The target is the molybdopterin synthase sulfur carrier subunit from Basidiomycota.

Target sequence: MSNGTPSVRVLYFASARTTIGHSSETISLPTTPFPLASLITLIANKYSSRGAEAVLRTCRWSVDNTLIEIDELIEWTLHGREEVAAIPPVSGG

Starting nanobody, numbered sequentially along the chain: QLQLVESGGGLVQAGGSMRLSCAASRNIRNSYVGWHRQAPGKQRELVAKIIWDLTKYADSVKGRFTISRDNTKNTVYLQMNSLKVEDTAVYYCAAPDAEEGETYWGQGTQVTVSS

Predicted complex (target, then binder):
Amino acid sequence: MSNGTPSVRVLYFASARTTIGHSSETISLPTTPFPLASLITLIANKYSSRGAEAVLRTCRWSVDNTLIEIDELIEWTLHGREEVAAIPPVSGG
Amino acid sequence: QLQLVESGGGLVQAGGSMRLSCAASRNIRNSYVGWHRQAPGKQRELVAKIIWDLTKYADSVKGRFTISRDNTKNTVYLQMNSLKVEDTAVYYCAAPDAEEGETYWGQGTQVTVSS
């Protein structure tokens, strides 16, 4: 049994990193299993004063280097110790 | 606590239209929200889901149902067109409470489609 609250590491790339203001953070999971879509909601709400919603809605997401399709996003669950990445599209500028 | 209240159900003739509303007790602009339905004797099934402006529909309702949101009213809608008798069910909206990790469900609204 794990000791303490389960958590994941979240990596922010490119414009997500710029908007949020740092490249990574550890986020505790309120429960396990925890939906990836709920994590995205937590992040968007946490950084709403920075306008993070705009960049986050353009992102693809990965869990342990597996890209998650949009129709799997709501059904994908986290258990702790995963690495989650927010990957914005390549911009022209 | 997040509370969800469905409304707009009732009796409608086959081929008709109906719009359901799911009102949330707090800001859900960044939350995914799903409409589900359960017909008598059947398992609850997902009908449509939305996060921001991304939507997904069950195959059985594509082209007939449209999910949308109005963030100024904290409300998610399900527009149902070309209704069929097999659409008869109790319709529920559901959203996760990201802080608690649990899915909250409304009490449901009955939709009855008569032939």

Every structure and binding outcome here comes from computation, not from experiment.

The binder's Asn30, in CDR1, hydrogen-bonds to target Thr41 and Asn45 and rests on Ala44, while its neighbor Ser31 grazes that threonine. What happens to binding with Asn30→Arg and Ser31→Asn?

Prediction: It likely stays put. Arginine keeps both hydrogen bonds and trades target Ala44 for a salt bridge to Glu53, apparently an even exchange. The starting design remains the parent, the best so far, on which the next step builds.

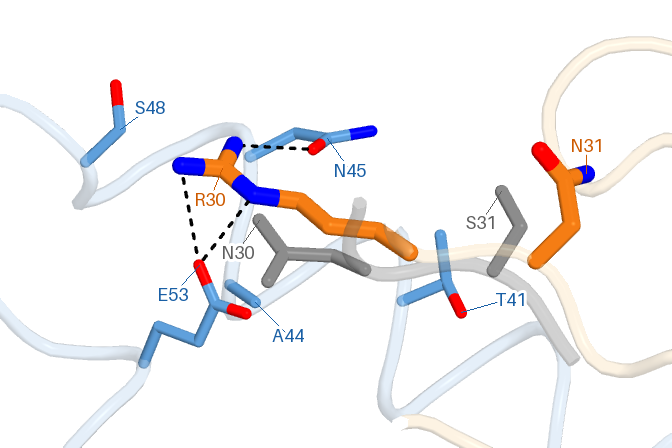
Asn30→Arg and Ser31→Asn near target Thr41, Asn45 and Glu53, with old side chains gray, new ones orange and target residues blue. Here and below, any dashes link polar atoms that lie close in one sampled model; the text follows the consensus of the predictions, so the two can differ.

Binder Ile51, in CDR2, has no steady contact, and Ala98, in CDR3, sits against target Thr41 and Leu42. Suppose we might order Ile51→Phe with Ala98→Phe: does it bind better or worse than the parent?

Prediction: Better, and it becomes the parent. Phe51 reaches target Ala37, Ile40 and Ile74, a nonpolar patch that should suit its ring, while Phe98 lies against target Asn45. This step alone cannot divide the credit.

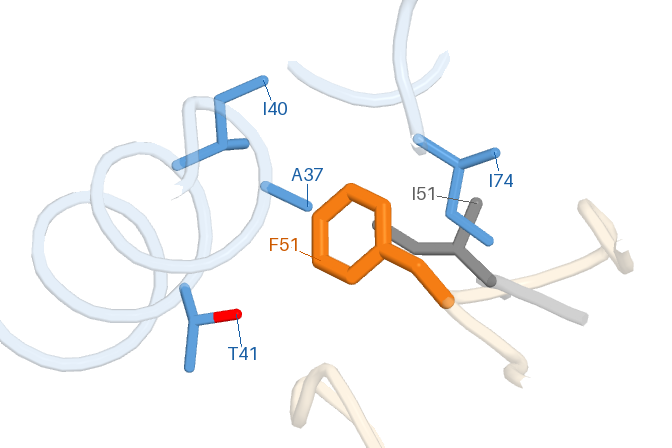
Ile51→Phe beside target Ala37, Ile40 and Ile74.

Binder Asn30 now touches target Thr41, Ala44 and Glu53, and binder Lys49 leans on target Ile74, hydrogen-bonding to its backbone. Asn30→Lys with Lys49→Tyr: keep or toss?

Prediction: Toss; binding worsens greatly. No reliable bound structure emerges. Lost hydrogen bonding may matter, but either change could be responsible.

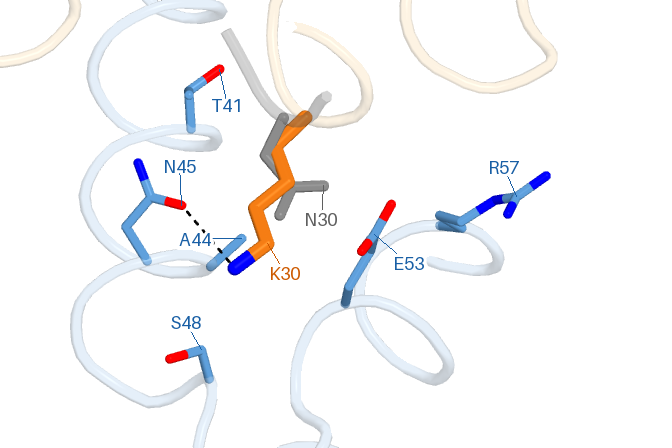
Asn30→Lys near target Thr41, Ala44 and Glu53.

Binder Tyr32 contacts target Pro35, Ala37, Thr41 and Ile74; binder Phe51 covers the nonpolar patch, and Pro96 meets target Ser38. Plainly, do Tyr32→Phe, Phe51→Leu and Pro96→Ile together help or harm?

Prediction: They harm, severely. The binder can no longer be placed with confidence. A smaller side chain on the patch or a looser CDR3 without proline could contribute.

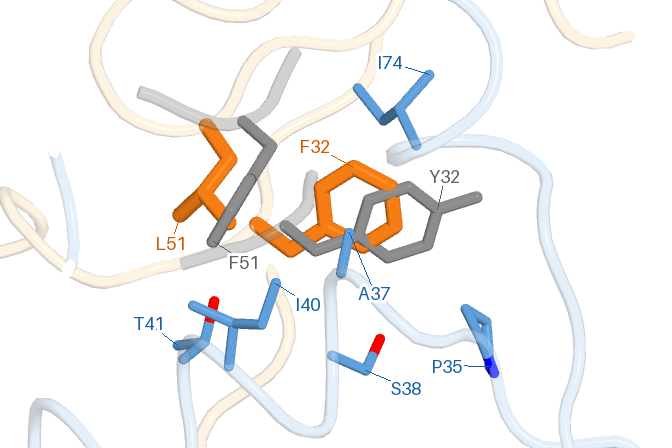
Tyr32→Phe and Phe51→Leu near target Pro35, Ala37 and Ile74.

Binder Asp53 forms a salt bridge with target Arg57, and binder Glu102 brushes target Pro30 and Thr31. Could Asp53→Ser with Glu102→Arg cost some grip?

Prediction: No, the grip stays about as before, and the parent stands. Neither new residue holds a steady contact, so the salt bridge seems dispensable, perhaps because water competes for those charges.

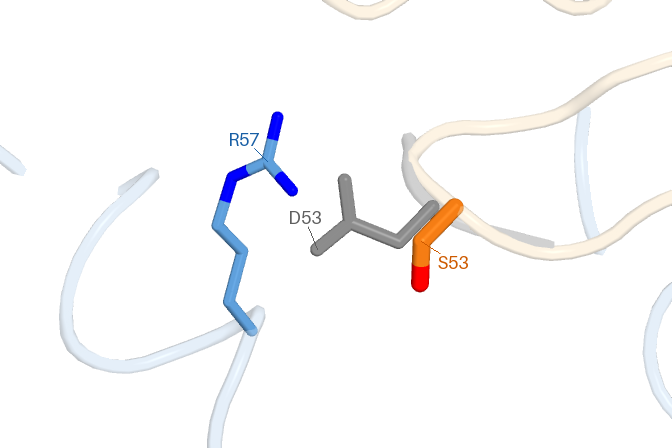
Asp53→Ser beside target Arg57.

Binder Trp52 lies against target Ile40, Leu56 and Arg57, with binder Phe51 on the patch and Asn30 bonded to target Thr41. Would a variant with Asn30→Lys, Phe51→Ile and Trp52→Leu bind more weakly or more strongly?

Prediction: Far more weakly, most likely. Its placement is uncertain, but replacing two broad rings with smaller, branched side chains plausibly leaves the target's helices poorly covered.

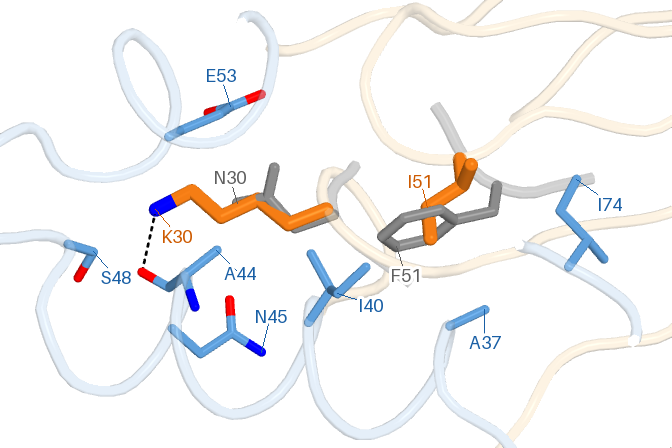
Asn30→Lys and Phe51→Ile near target Ile40, Ala44 and Ile74.

The parent's Ser31 only skims target Thr41, while its Phe51 and Trp52 share target Ile40. What happens with Ser31→Tyr, Phe51→Ile and Trp52→His?

Prediction: Binding likely falls sharply. There is no dependable complex to inspect. Shrinking both CDR2 aromatics is again a suspect, though the added tyrosine cannot be cleared.

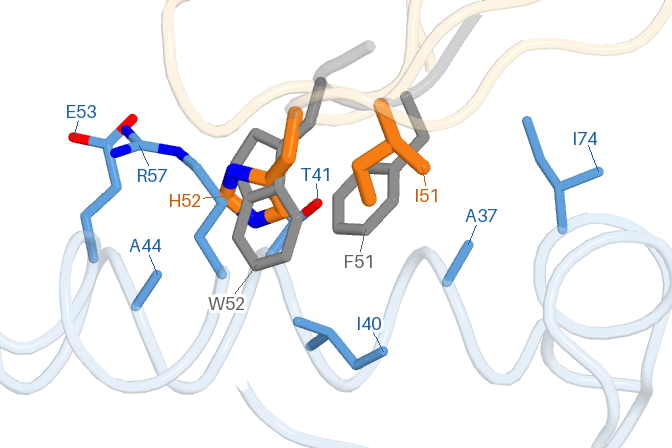
Phe51→Ile and Trp52→His near target Ile40, Arg57 and Ile74.

Binder Phe51 touches target Ala37, Ile40 and Ile74. If we order Phe51→Tyr alone, should we expect better or worse binding?

Prediction: Worse; binding drops. One added hydroxyl leaves the bound arrangement uncertain, possibly because a polar tip is crowded or lacks a partner in this patch.

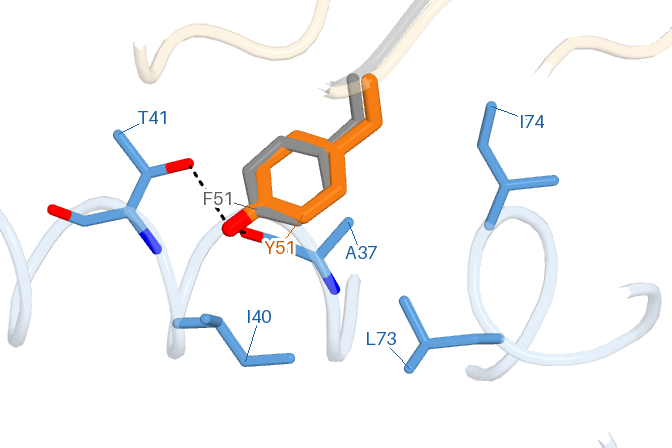
Phe51→Tyr among target Ala37, Ile40, Leu73 and Ile74.

Binder Trp52 spans target Ile40, Leu56 and Arg57, and binder Glu100 just reaches target Pro30. Trp52→Phe with Glu100→Ile: keep or toss?

Prediction: Either; binding is about the same, so we retain the parent. Phe52 still meets target Ile40 and Arg57, and binder Ile100 grazes target Thr31. A smaller aromatic ring appears sufficient at 52.

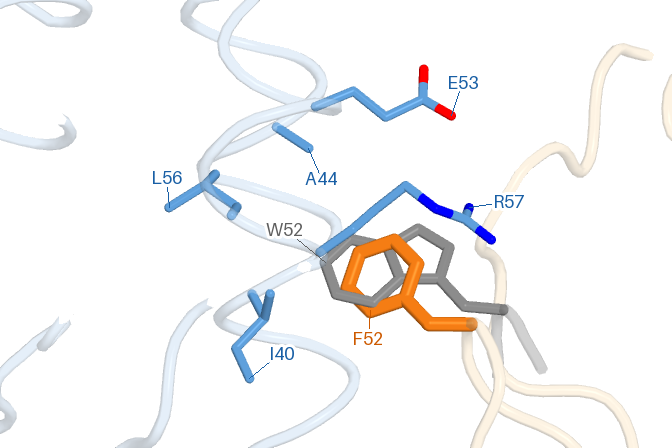
Trp52→Phe beside target Ile40, Leu56 and Arg57.

In the parent, Lys49 holds target Ile74, Trp52 covers target Ile40, Leu56 and Arg57, and binder Glu102 makes only glancing contact. Do Lys49→Val, Trp52→Asp and Glu102→Ile help or harm?

Prediction: They do great harm. No convincing complex forms. A small, charged aspartate probably replaces the ring poorly, although losing the lysine may also count.

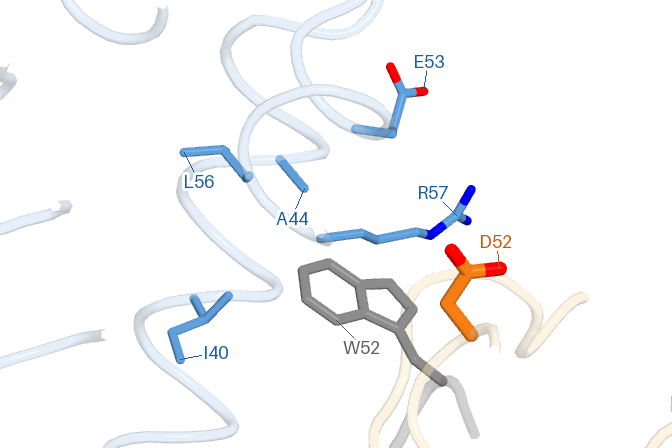
Trp52→Asp near target Ile40, Glu53 and Arg57.

Binder Phe51 rests on target Ala37, Ile40 and Ile74, and binder Trp52 extends to target Leu56 and Arg57. Could Phe51→Glu with Trp52→Tyr loosen the grip?

Prediction: No, it stays much the same, and the parent is kept. The binder shifts: Glu51 hydrogen-bonds to target Ser38, while Tyr52 keeps tryptophan's partners, adds target Ala44 and bonds to the backbone of target Glu53. These contacts may offset the lost packing.

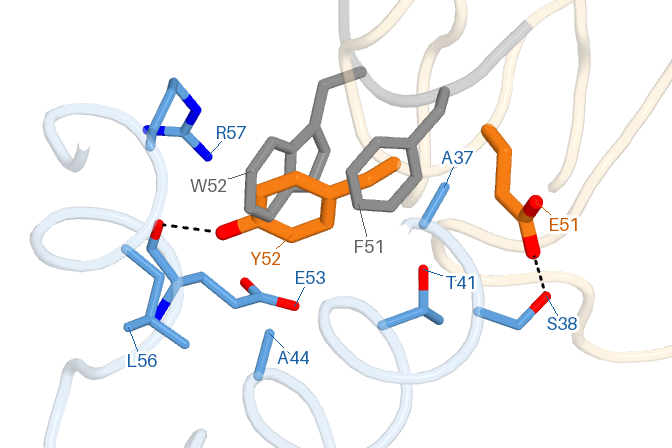
Phe51→Glu and Trp52→Tyr near target Ser38, Ala44 and Glu53.

Binder Phe98 lies against target Asn45. Would Phe98→Ala bind more weakly than the parent, or more strongly?

Prediction: More strongly, most likely, making it the new parent. Alanine nestles against target Ser38, Thr41 and Leu42, and binder Glu99 also reaches that leucine, suggesting that a small residue lets CDR3 settle closer. Only Ile51→Phe now differs from the start, so it earns the earlier credit.

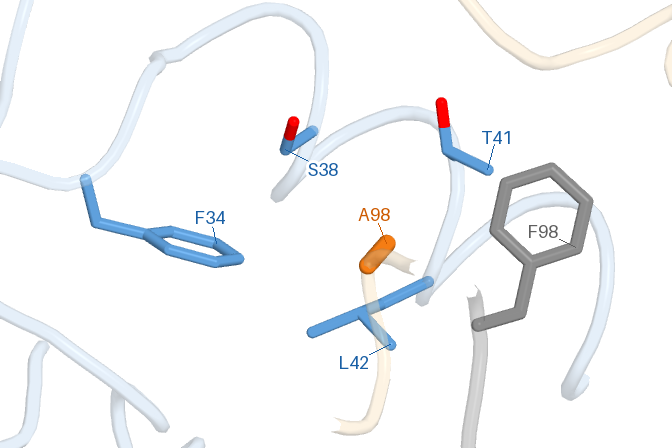
Phe98→Ala near target Ser38, Thr41 and Leu42, with the old binder laid onto the new pose.

Binder Tyr32 now rests on target Pro35 and Ala37; binder Ser31 grazes target Thr41, and Glu100 brushes target Pro30 and Thr31. What happens with Ser31→Asp, Tyr32→Ala and Glu100→Ile?

Prediction: Binding likely rises greatly, and all three changes enter the parent. Each new residue makes only faint contact, while binder Lys56 gains packing against target Ile74. Removing tyrosine's bulk may improve the seating, but the contacts do not explain so large a gain or single out one change.

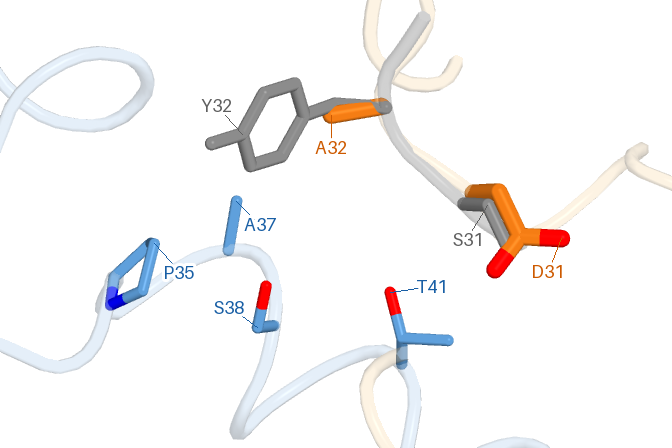
Tyr32→Ala and Ser31→Asp near target Pro35, Ala37 and Thr41.

Binder Gly101 skims the target's loop residues Pro30, Thr31 and Phe34. Before ordering Gly101→Val, should we expect better or worse binding?

Prediction: Much worse. Valine presses on target Pro30 and Thr31, but binder Ala98 loses target Thr41. CDR3 may need glycine's small size or flexibility to sit properly.

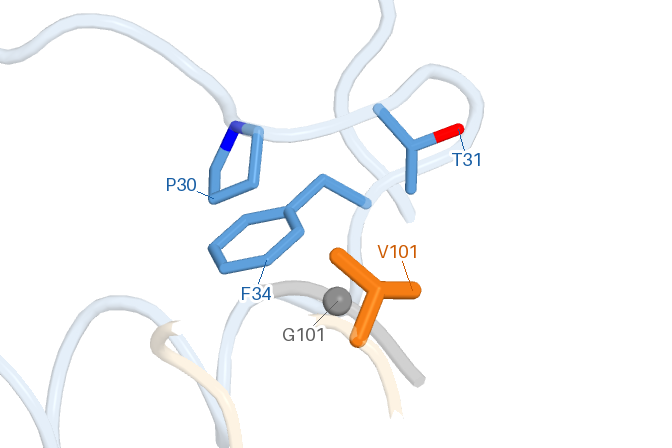
Gly101→Val beside target Pro30, Thr31 and Phe34.

Binder Phe51 now contacts target Ala37, Ile40, Leu73 and Ile74. Phe51→Ser: keep or toss?

Prediction: Toss; binding worsens sharply. Serine retains only target Ile74, and binder Asn30 switches its hydrogen bonds from target Thr41 and Asn45 to Glu53 and Arg57. Here new polar contacts apparently cannot repay the uncovered patch.

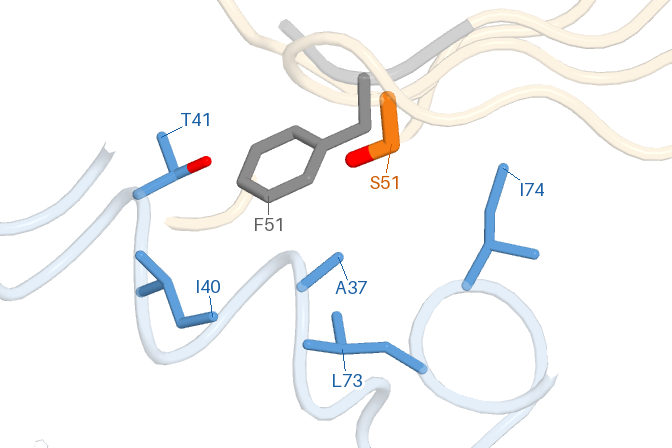
Phe51→Ser among target Ala37, Ile40, Leu73 and Ile74.

Binder Glu99 leans on target Leu42. Put plainly, does Glu99→Asn help or harm?

Prediction: Neither, really, so the parent stays. Asparagine only brushes target Pro30 and Leu42, suggesting that glutamate's packing and charge contribute little.

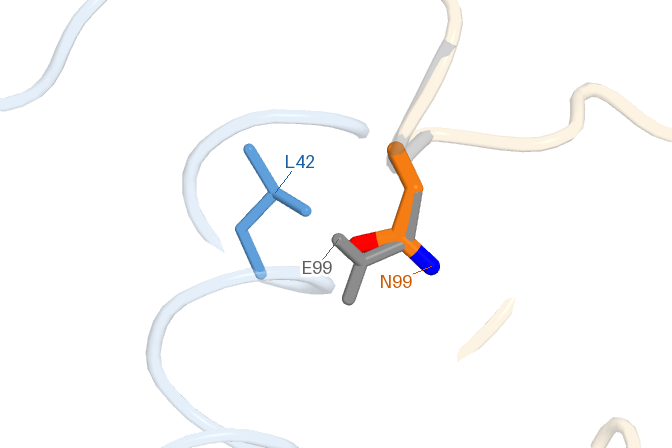
Glu99→Asn beside target Leu42.

The best design carries Ser31→Asp, Tyr32→Ala, Ile51→Phe and Glu100→Ile, and is predicted to bind far better than the start, through a confidently modelled interface.

Its sequence: QLQLVESGGGLVQAGGSMRLSCAASRNIRNDAVGWHRQAPGKQRELVAKIFWDLTKYADSVKGRFTISRDNTKNTVYLQMNSLKVEDTAVYYCAAPDAEIGETYWGQGTQVTVSS

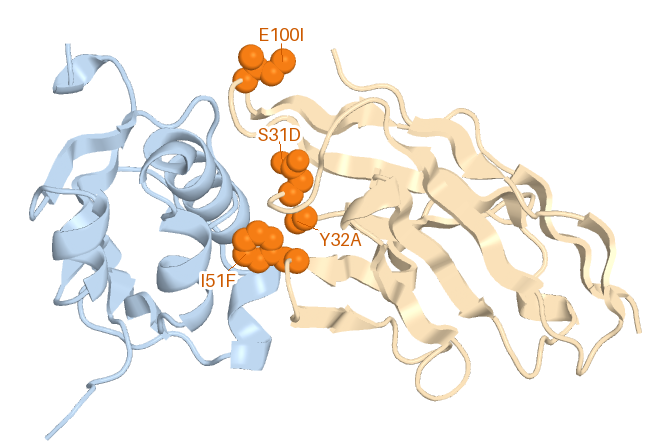
The final complex, with the target pale blue, the binder pale orange and side chains that differ from the start as orange spheres.

So what does this target want? The predictions favor two CDR2 aromatics against its helices: phenylalanine at 51, covering target Ala37, Ile40, Leu73 and Ile74, and tryptophan or perhaps phenylalanine at 52, beside target Ile40 and Arg57. Around them, the best design keeps Asn30 hydrogen-bonded to target Thr41 and Asn45, and its Lys49 against target Ile74 and Glu75. The charges at binder positions 53 and 99 appear optional.

The predictions also favor small binder residues, Ala98 and Gly101, along with Ala32 in the company of Asp31 and Ile100. They argue against bulk at 98 or 101, against serine or tyrosine at 51, and against combinations that put a small or aliphatic residue at 52. Glutamate at 51 only breaks even, and does so alongside Tyr52 in a shifted pose.